# Mutations in a minibinder against an AraC-like DNA-binding protein

The target is a bacterial AraC-like DNA-binding protein.

Target sequence: MPDQEFPKLYLYRRIVQAKLFIDAHSAERIDATDIADEACYSKYHFIRTFRDIYGKTPHQYLTAVRVDKAKALLETGMPVTEVCLSVGFDSLGSFTGLFKRRTGVTPSTFQRERLARRQRMDKAPLSFVPGCFAALYSGRENSNTREAT

Starting binder: DKDDDDIFVVPVPPNGAESVIVEVVDPGGRLERFVIFVKRKGNTLTVRVNDDEYTYKFSRDRPKVIYFPDLELIIFVDDDNNVIVIVSPSRRR

All structures and binding outcomes here are computed predictions, with no measured affinity behind them.

## Step 1: D3F/V9T

Binder loop residue D3 has no stable target contact, and V9, on the first strand, rests against target L9. The variant is predicted to bind better and becomes the incumbent, the best design so far. In a shifted pose, F3 lies against target R14, Q17, A18, F21, I35, E38 and A39, and binder K2 reaches target F21. T9 still touches target L9 and adds a hydrogen bond to target R13. Burying an aromatic ring and pairing a hydroxyl could both help.

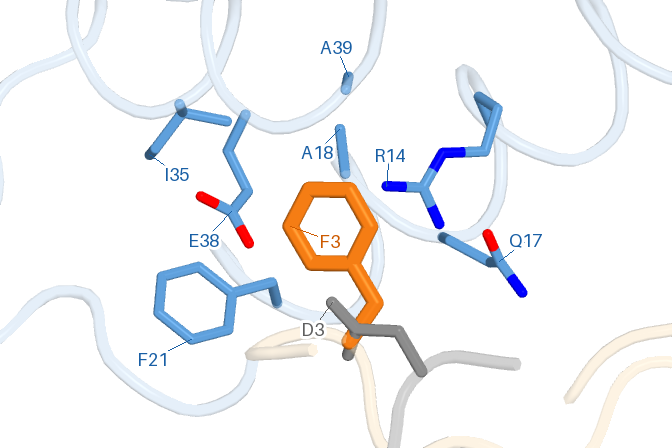
D3F beside target R14, Q17, A18, F21, I35, E38 and A39, with the old side chain gray, the new one orange and target residues blue. In every panel, a dashed line is a polar contact in that particular model; the description keeps to bonds found in a majority of the models.

## Step 2: T9E/D79N

Binder T9 engages target L9 and R13, while loop residue D79 has no lasting contact. Predicted binding is much weaker, and no reliable pose emerges. Glutamate could pair with arginine, but may be too long and charged to sit beside target L9.

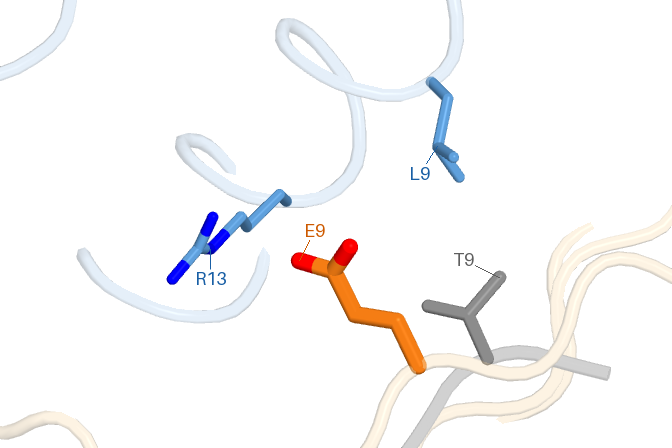
T9E with target L9 and R13.

## Step 3: K2P/Y56V/F68L/E72D

In the binder, K2 touches target F21 and E38, Y56 has no stable contact, and F68 grazes target N144. E72, on strand 7, forms a salt bridge with target K19 and a hydrogen bond to target Y54. The variant is predicted to bind much worse and cannot be placed with confidence. The shorter aspartate may miss those partners, though any of the mutations could contribute.

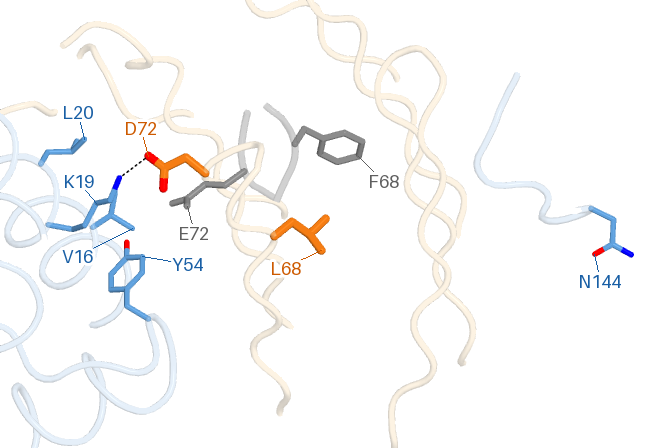
E72D and F68L near target V16, K19, L20, Y54 and N144.

## Step 4: D5P/Y54V

Binder D5 brushes target Q17, and binder Y54, on strand 5, rests on target N144. Predicted binding is weaker. P5 meets target R13, V16 and Q17, and V54 meets target E147. As the pose moves, binder V65 and Y67 gain contacts, but I7 trades target V16 and Q17 for L9, and K2 leaves target F21. Proline may reshape the N-terminal loop at its neighbors' expense.

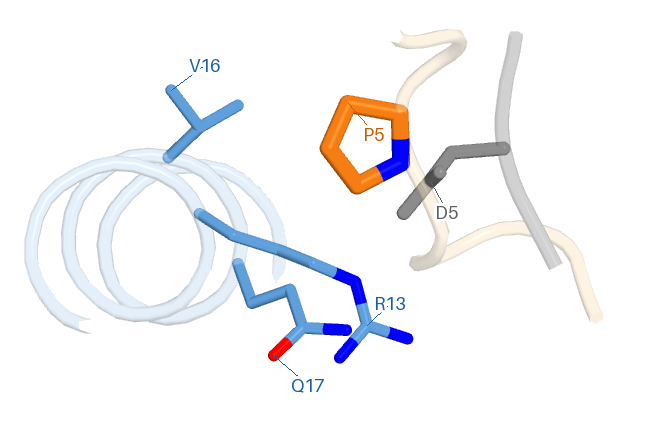
D5P near target R13, V16 and Q17, with the old binder overlaid on the new pose.

## Step 5: F3W/Y54T/I66R/R92L

Binder F3 covers the target patch around F21, binder Y54 and I66 touch target N144, and R92 skims target K19 and Y61. This combination is predicted to bind much worse, with no dependable pose. Tryptophan may be too bulky, or arginine may disturb strand 6.

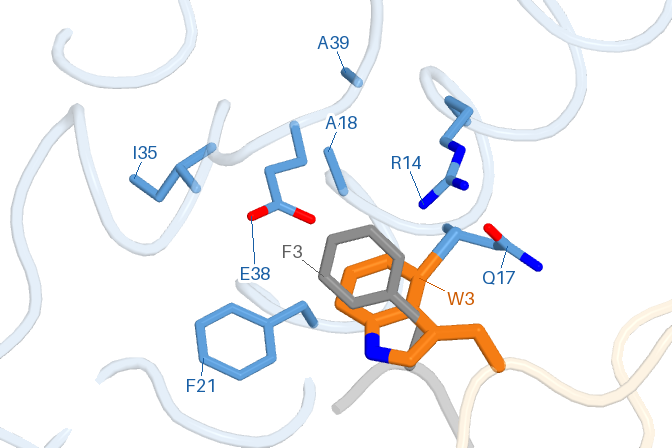
F3W with target R14, Q17, A18, F21, I35, E38 and A39.

## Step 6: Y54V/Y67F/E72K/F76Y

Binder Y54 and Y67 contact the target's C-terminal loop, Y67 partly through a backbone hydrogen bond to N144. Binder E72 pairs with target K19, and F76 lies on target K8, L9 and Y12. Predicted binding is far weaker, and the placement is uncertain. K72 could repel target K19, and the hydroxyl of Y76 may suit its largely nonpolar site poorly.

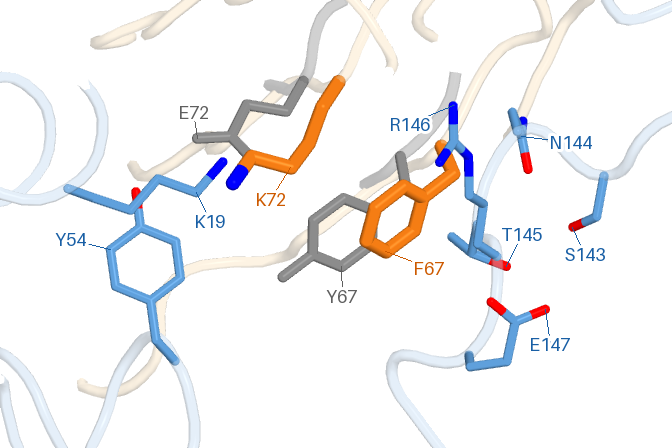
Y67F and E72K, overlaid on the earlier pose, with target K19, Y54 and S143 through E147.

## Step 7: E72I/S88L/R92L/R93K

Binder E72 holds target K19 and Y54. S88 lightly touches target V16 and L20, R92 skims target K19 and Y61, and R93 has no stable partner. The variant is predicted to bind far worse. L88 settles against target V16 and L20, but I72 only grazes target K19, L92 only grazes target D23, and K93 stays unpaired. The pose shifts, separating binder I74 from target V16 and K2 from target F21. Position 72 seemingly gives up its polar bonds without compensation.

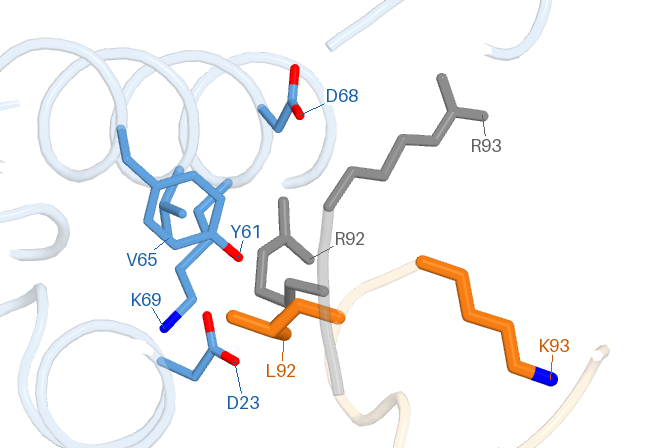
R92L and R93K near target D23, Y61, V65, D68 and K69.

## Step 8: V65K/I66L/F76L/D79N

Binder V65, on strand 6, touches target I53, I66 touches target N144, and F76 covers target K8, L9 and Y12. D79 has no stable contact. Predicted binding is weaker. K65 hydrogen-bonds to the backbone of target I53, but L66 disengages, N79 stays unpaired, and L76 misses target L9. Binder I84 picks up that leucine in the shifted pose, while E72 loses its salt bridge. The smaller side chain at 76 may cover this surface less well.

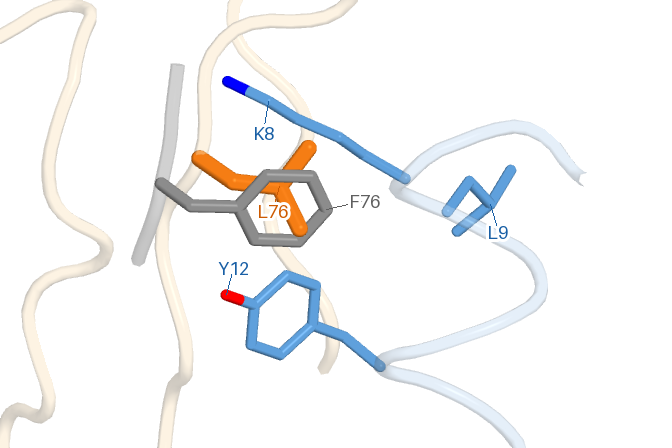
F76L with target K8, L9 and Y12.

## Step 9: I86V/R92K

Binder I86, on strand 8, sits against target L9, Y12 and R13, while R92 is only marginally engaged. Although conservative, the pair is predicted to bind much worse. The pose moves, V86 merely brushes target L9 and V16, and K92 has no lasting contact. Removing a methyl group at 86 plausibly loosens the central packing.

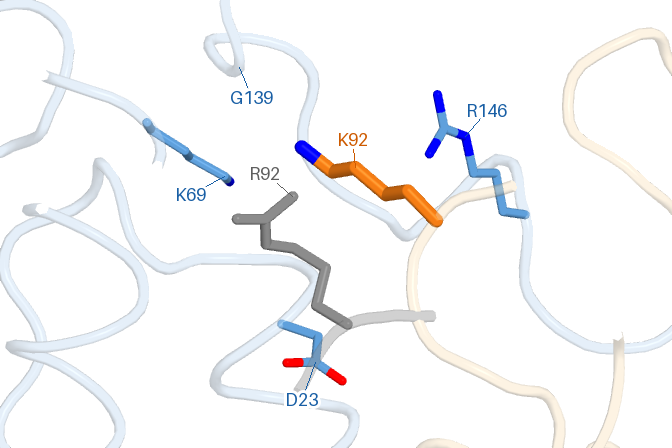
R92K near target D23, K69, G139 and R146, with the old binder overlaid on the new pose.

## Step 10: D1G/Y56R/P63R/E72H

Binder D1 forms a salt bridge with target R14 but lies near the like-charged target E38. Y56 has no stable contact, loop residue P63 rests on target Y12 and I53, and E72 pairs with target K19. Predicted binding is much weaker, leaving no trustworthy pose. Removing salt bridges and putting arginine at a nonpolar contact are both possible causes.

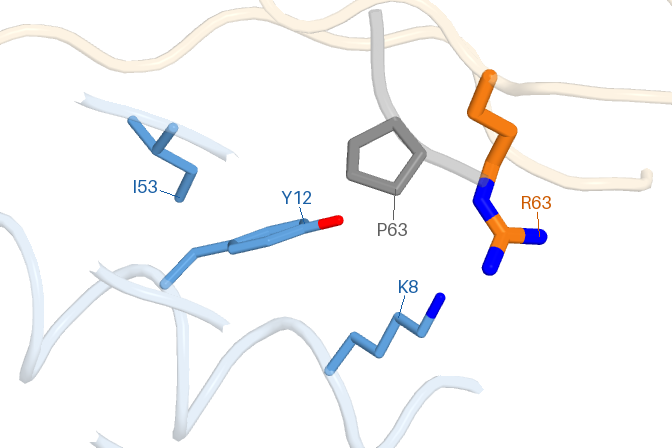
P63R with target K8, Y12 and I53.

## Step 11: Y54I/V65K/Y67L/E72F

Binder Y54 and Y67 contact the target's C-terminal loop, V65 touches target I53, and E72 bonds to target K19 and Y54. The variant is predicted to bind better and is the new incumbent.

I54 and L67 release the loop. In the shifted pose, F72 lies against target I53 and Y54, while K65 touches target I53 and hydrogen-bonds to the backbone of target D52. Binder I74 moves from target V16 to Y12, and R92 engages target D23, V65 and D68. Aromatic packing may repay the lost salt bridge, as isoleucine in step 7 apparently could not. No single mutation can be credited, and V65K also appeared in the weaker variant of step 8.

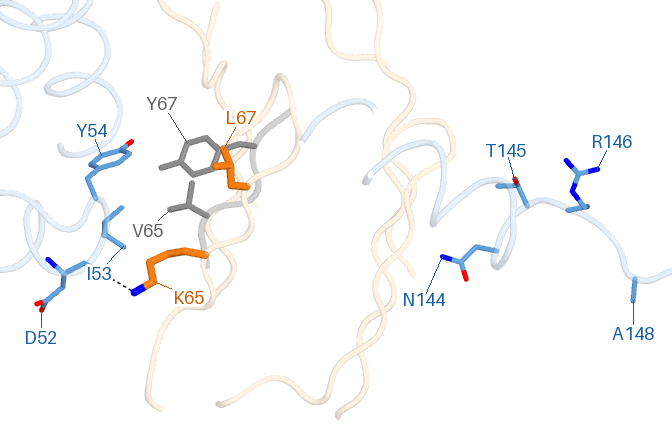
V65K and Y67L near target D52, I53, Y54, N144, T145, R146 and A148.

## Step 12: D4E/I74Q

Binder D4 forms a salt bridge with target R13 and a hydrogen bond to target Q17. I74, on strand 7, contacts target Y12 and I53. Predicted binding is far weaker, without a credible pose. Glutamine may be too polar here, and the longer glutamate could misalign the bonds at position 4.

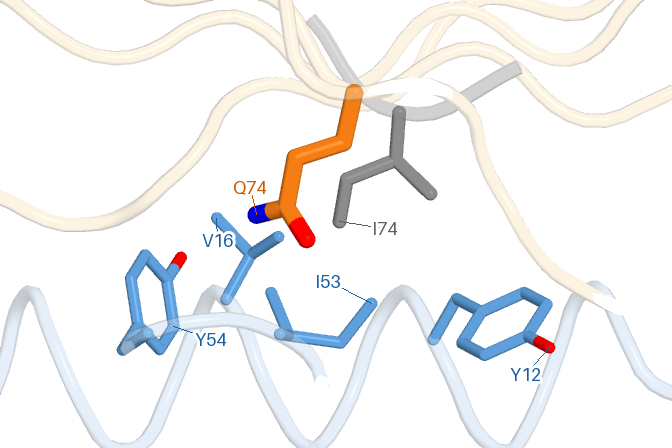
I74Q, overlaid on the earlier pose, with target Y12, V16, I53 and Y54.

## Step 13: F72H/I74T/I86V/R92Y

Binder F72, I74 and I86 together cover target L9, Y12, I53 and Y54, while R92 forms salt bridges with target D23 and D68. The variant is predicted to bind much worse, and its position is unresolved. Thinner hydrophobic packing and the lost positive charge could both be responsible.

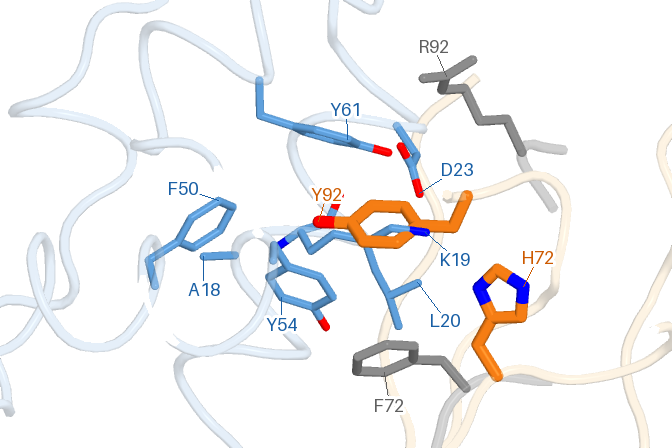
R92Y and F72H, overlaid on the earlier pose, with target A18, K19, L20, D23, F50, Y54 and Y61.

## Step 14: D4Y/F72T/F76Q/S88R

Binder D4 bonds to target R13 and Q17, F72 rests on target I53 and Y54, F76 covers target K8, L9 and Y12, and S88 grazes target V16 and Y54. Predicted binding is much weaker, with no reliable placement. Replacing both rings with polar side chains probably strips important packing, though the other mutations may contribute.

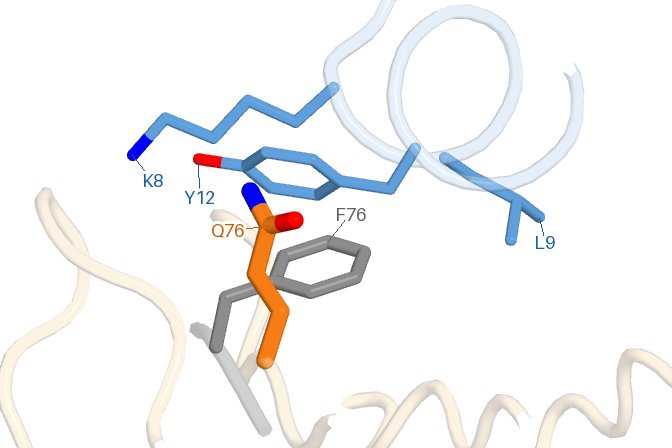
F76Q, overlaid on the earlier pose, with target K8, L9 and Y12.

## Step 15: T44I/F68L

Neither binder T44, on strand 4, nor loop residue F68 has a stable target contact. The pair is predicted to bind better and is carried forward. I44 remains unengaged, L68 brushes target T145, and binder V77 gains a backbone hydrogen bond to target K8. These contacts explain little, so the effect may be indirect. F68L was also in the much weaker variant of step 3.

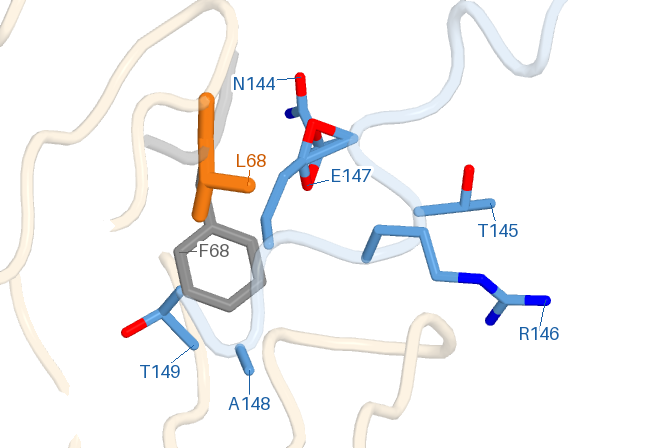
F68L beside target N144 through T149.

## Step 16: F3Y/D70G/I74L/V77Q

Binder F3 now lies on target L20, F21 and A24, and D70 has no stable contact. I74 touches target Y12 and I53, and the V77 backbone bonds to target K8. The variant is predicted to bind far worse. Y3 gains a hydrogen bond to target H25 but leaves A24, L74 keeps the same partners, and G70 stays unengaged. Q77 loses the backbone bond, and the shifted pose separates binder P63 from target I53. These losses may matter, but hardly explain so large a drop.

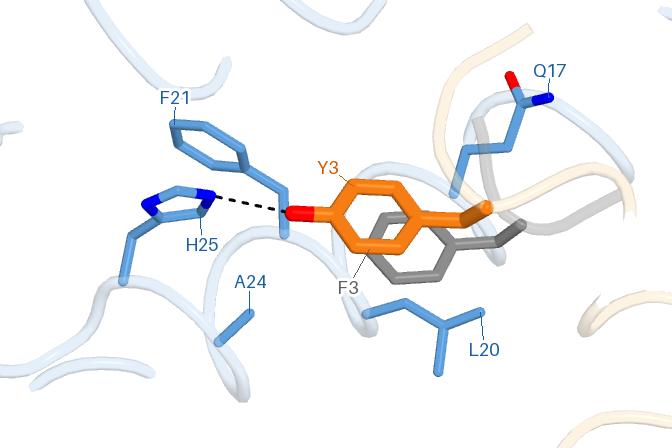
F3Y with target Q17, L20, F21, A24 and H25.

## Step 17: K65V/L73F

Binder K65 engages target I53 and the backbone of target D52, while L73 has no stable contact. Predicted binding is much weaker, and no convincing pose is found. Valine cannot supply lysine's hydrogen bond, but earlier incumbents tolerated it, so crowding of strand 7 by F73 is also plausible.

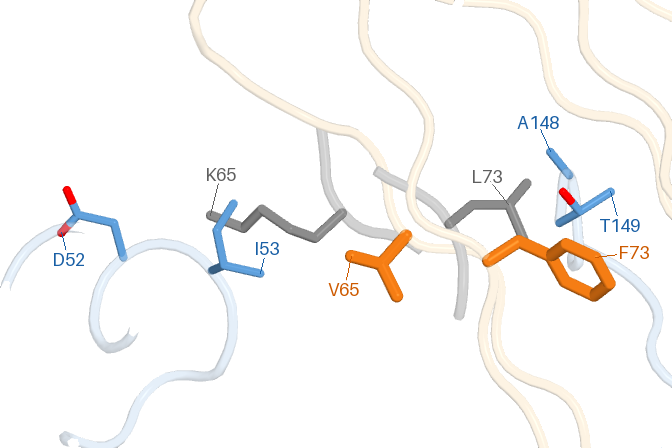
K65V and L73F, overlaid on the earlier pose, with target D52, I53, A148 and T149.

## Final design

The best design comes from step 15 and carries D3F/V9T/T44I/Y54I/V65K/Y67L/F68L/E72F. It is predicted to bind far better than the starting binder, and its interface is modelled with confidence.

Final binder: DKFDDDIFTVPVPPNGAESVIVEVVDPGGRLERFVIFVKRKGNILTVRVNDDEITYKFSRDRPKKILLPDLFLIIFVDDDNNVIVIVSPSRRR

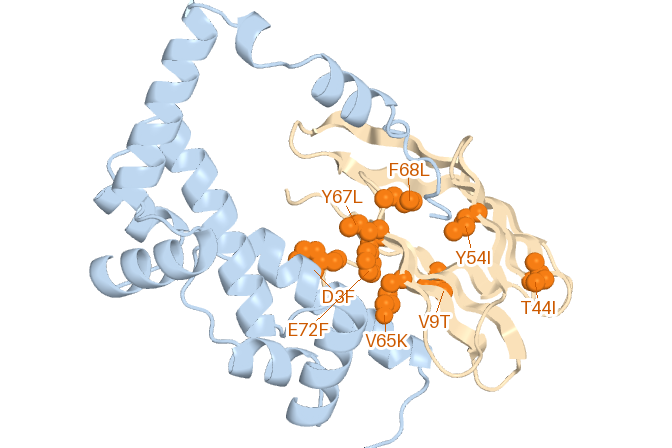
The final complex, with the target pale blue, the binder pale orange and side chains that differ from the start as orange spheres.

## What the predictions favor

Because mutations came in groups, individual preferences remain inferences. The predictions favor a hydrophobic binder face over target L9, Y12, I53 and Y54, with phenylalanine at 72 and 76, isoleucine at 74 and 86, and proline at 63. Binder F3, I7 and P89 extend this packing along the target helix from V16 to A24.

Around that face, they favor well-placed polar groups: binder D4 for target R13 and Q17, T9 for target R13, K65 for the target D52 backbone, and R92 for target Y61 and D68. The backbones of binder K2 and V77 bond to target Q17 and K8, respectively. Close contact with the target's C-terminal loop appears dispensable.

The predictions argue against smaller or more polar side chains on the hydrophobic face, a larger ring at binder position 3, glutamate at 9 and proline at 5. Even conservative replacements at 4, 74, 76, 86 and 92 appear only in variants predicted to bind worse.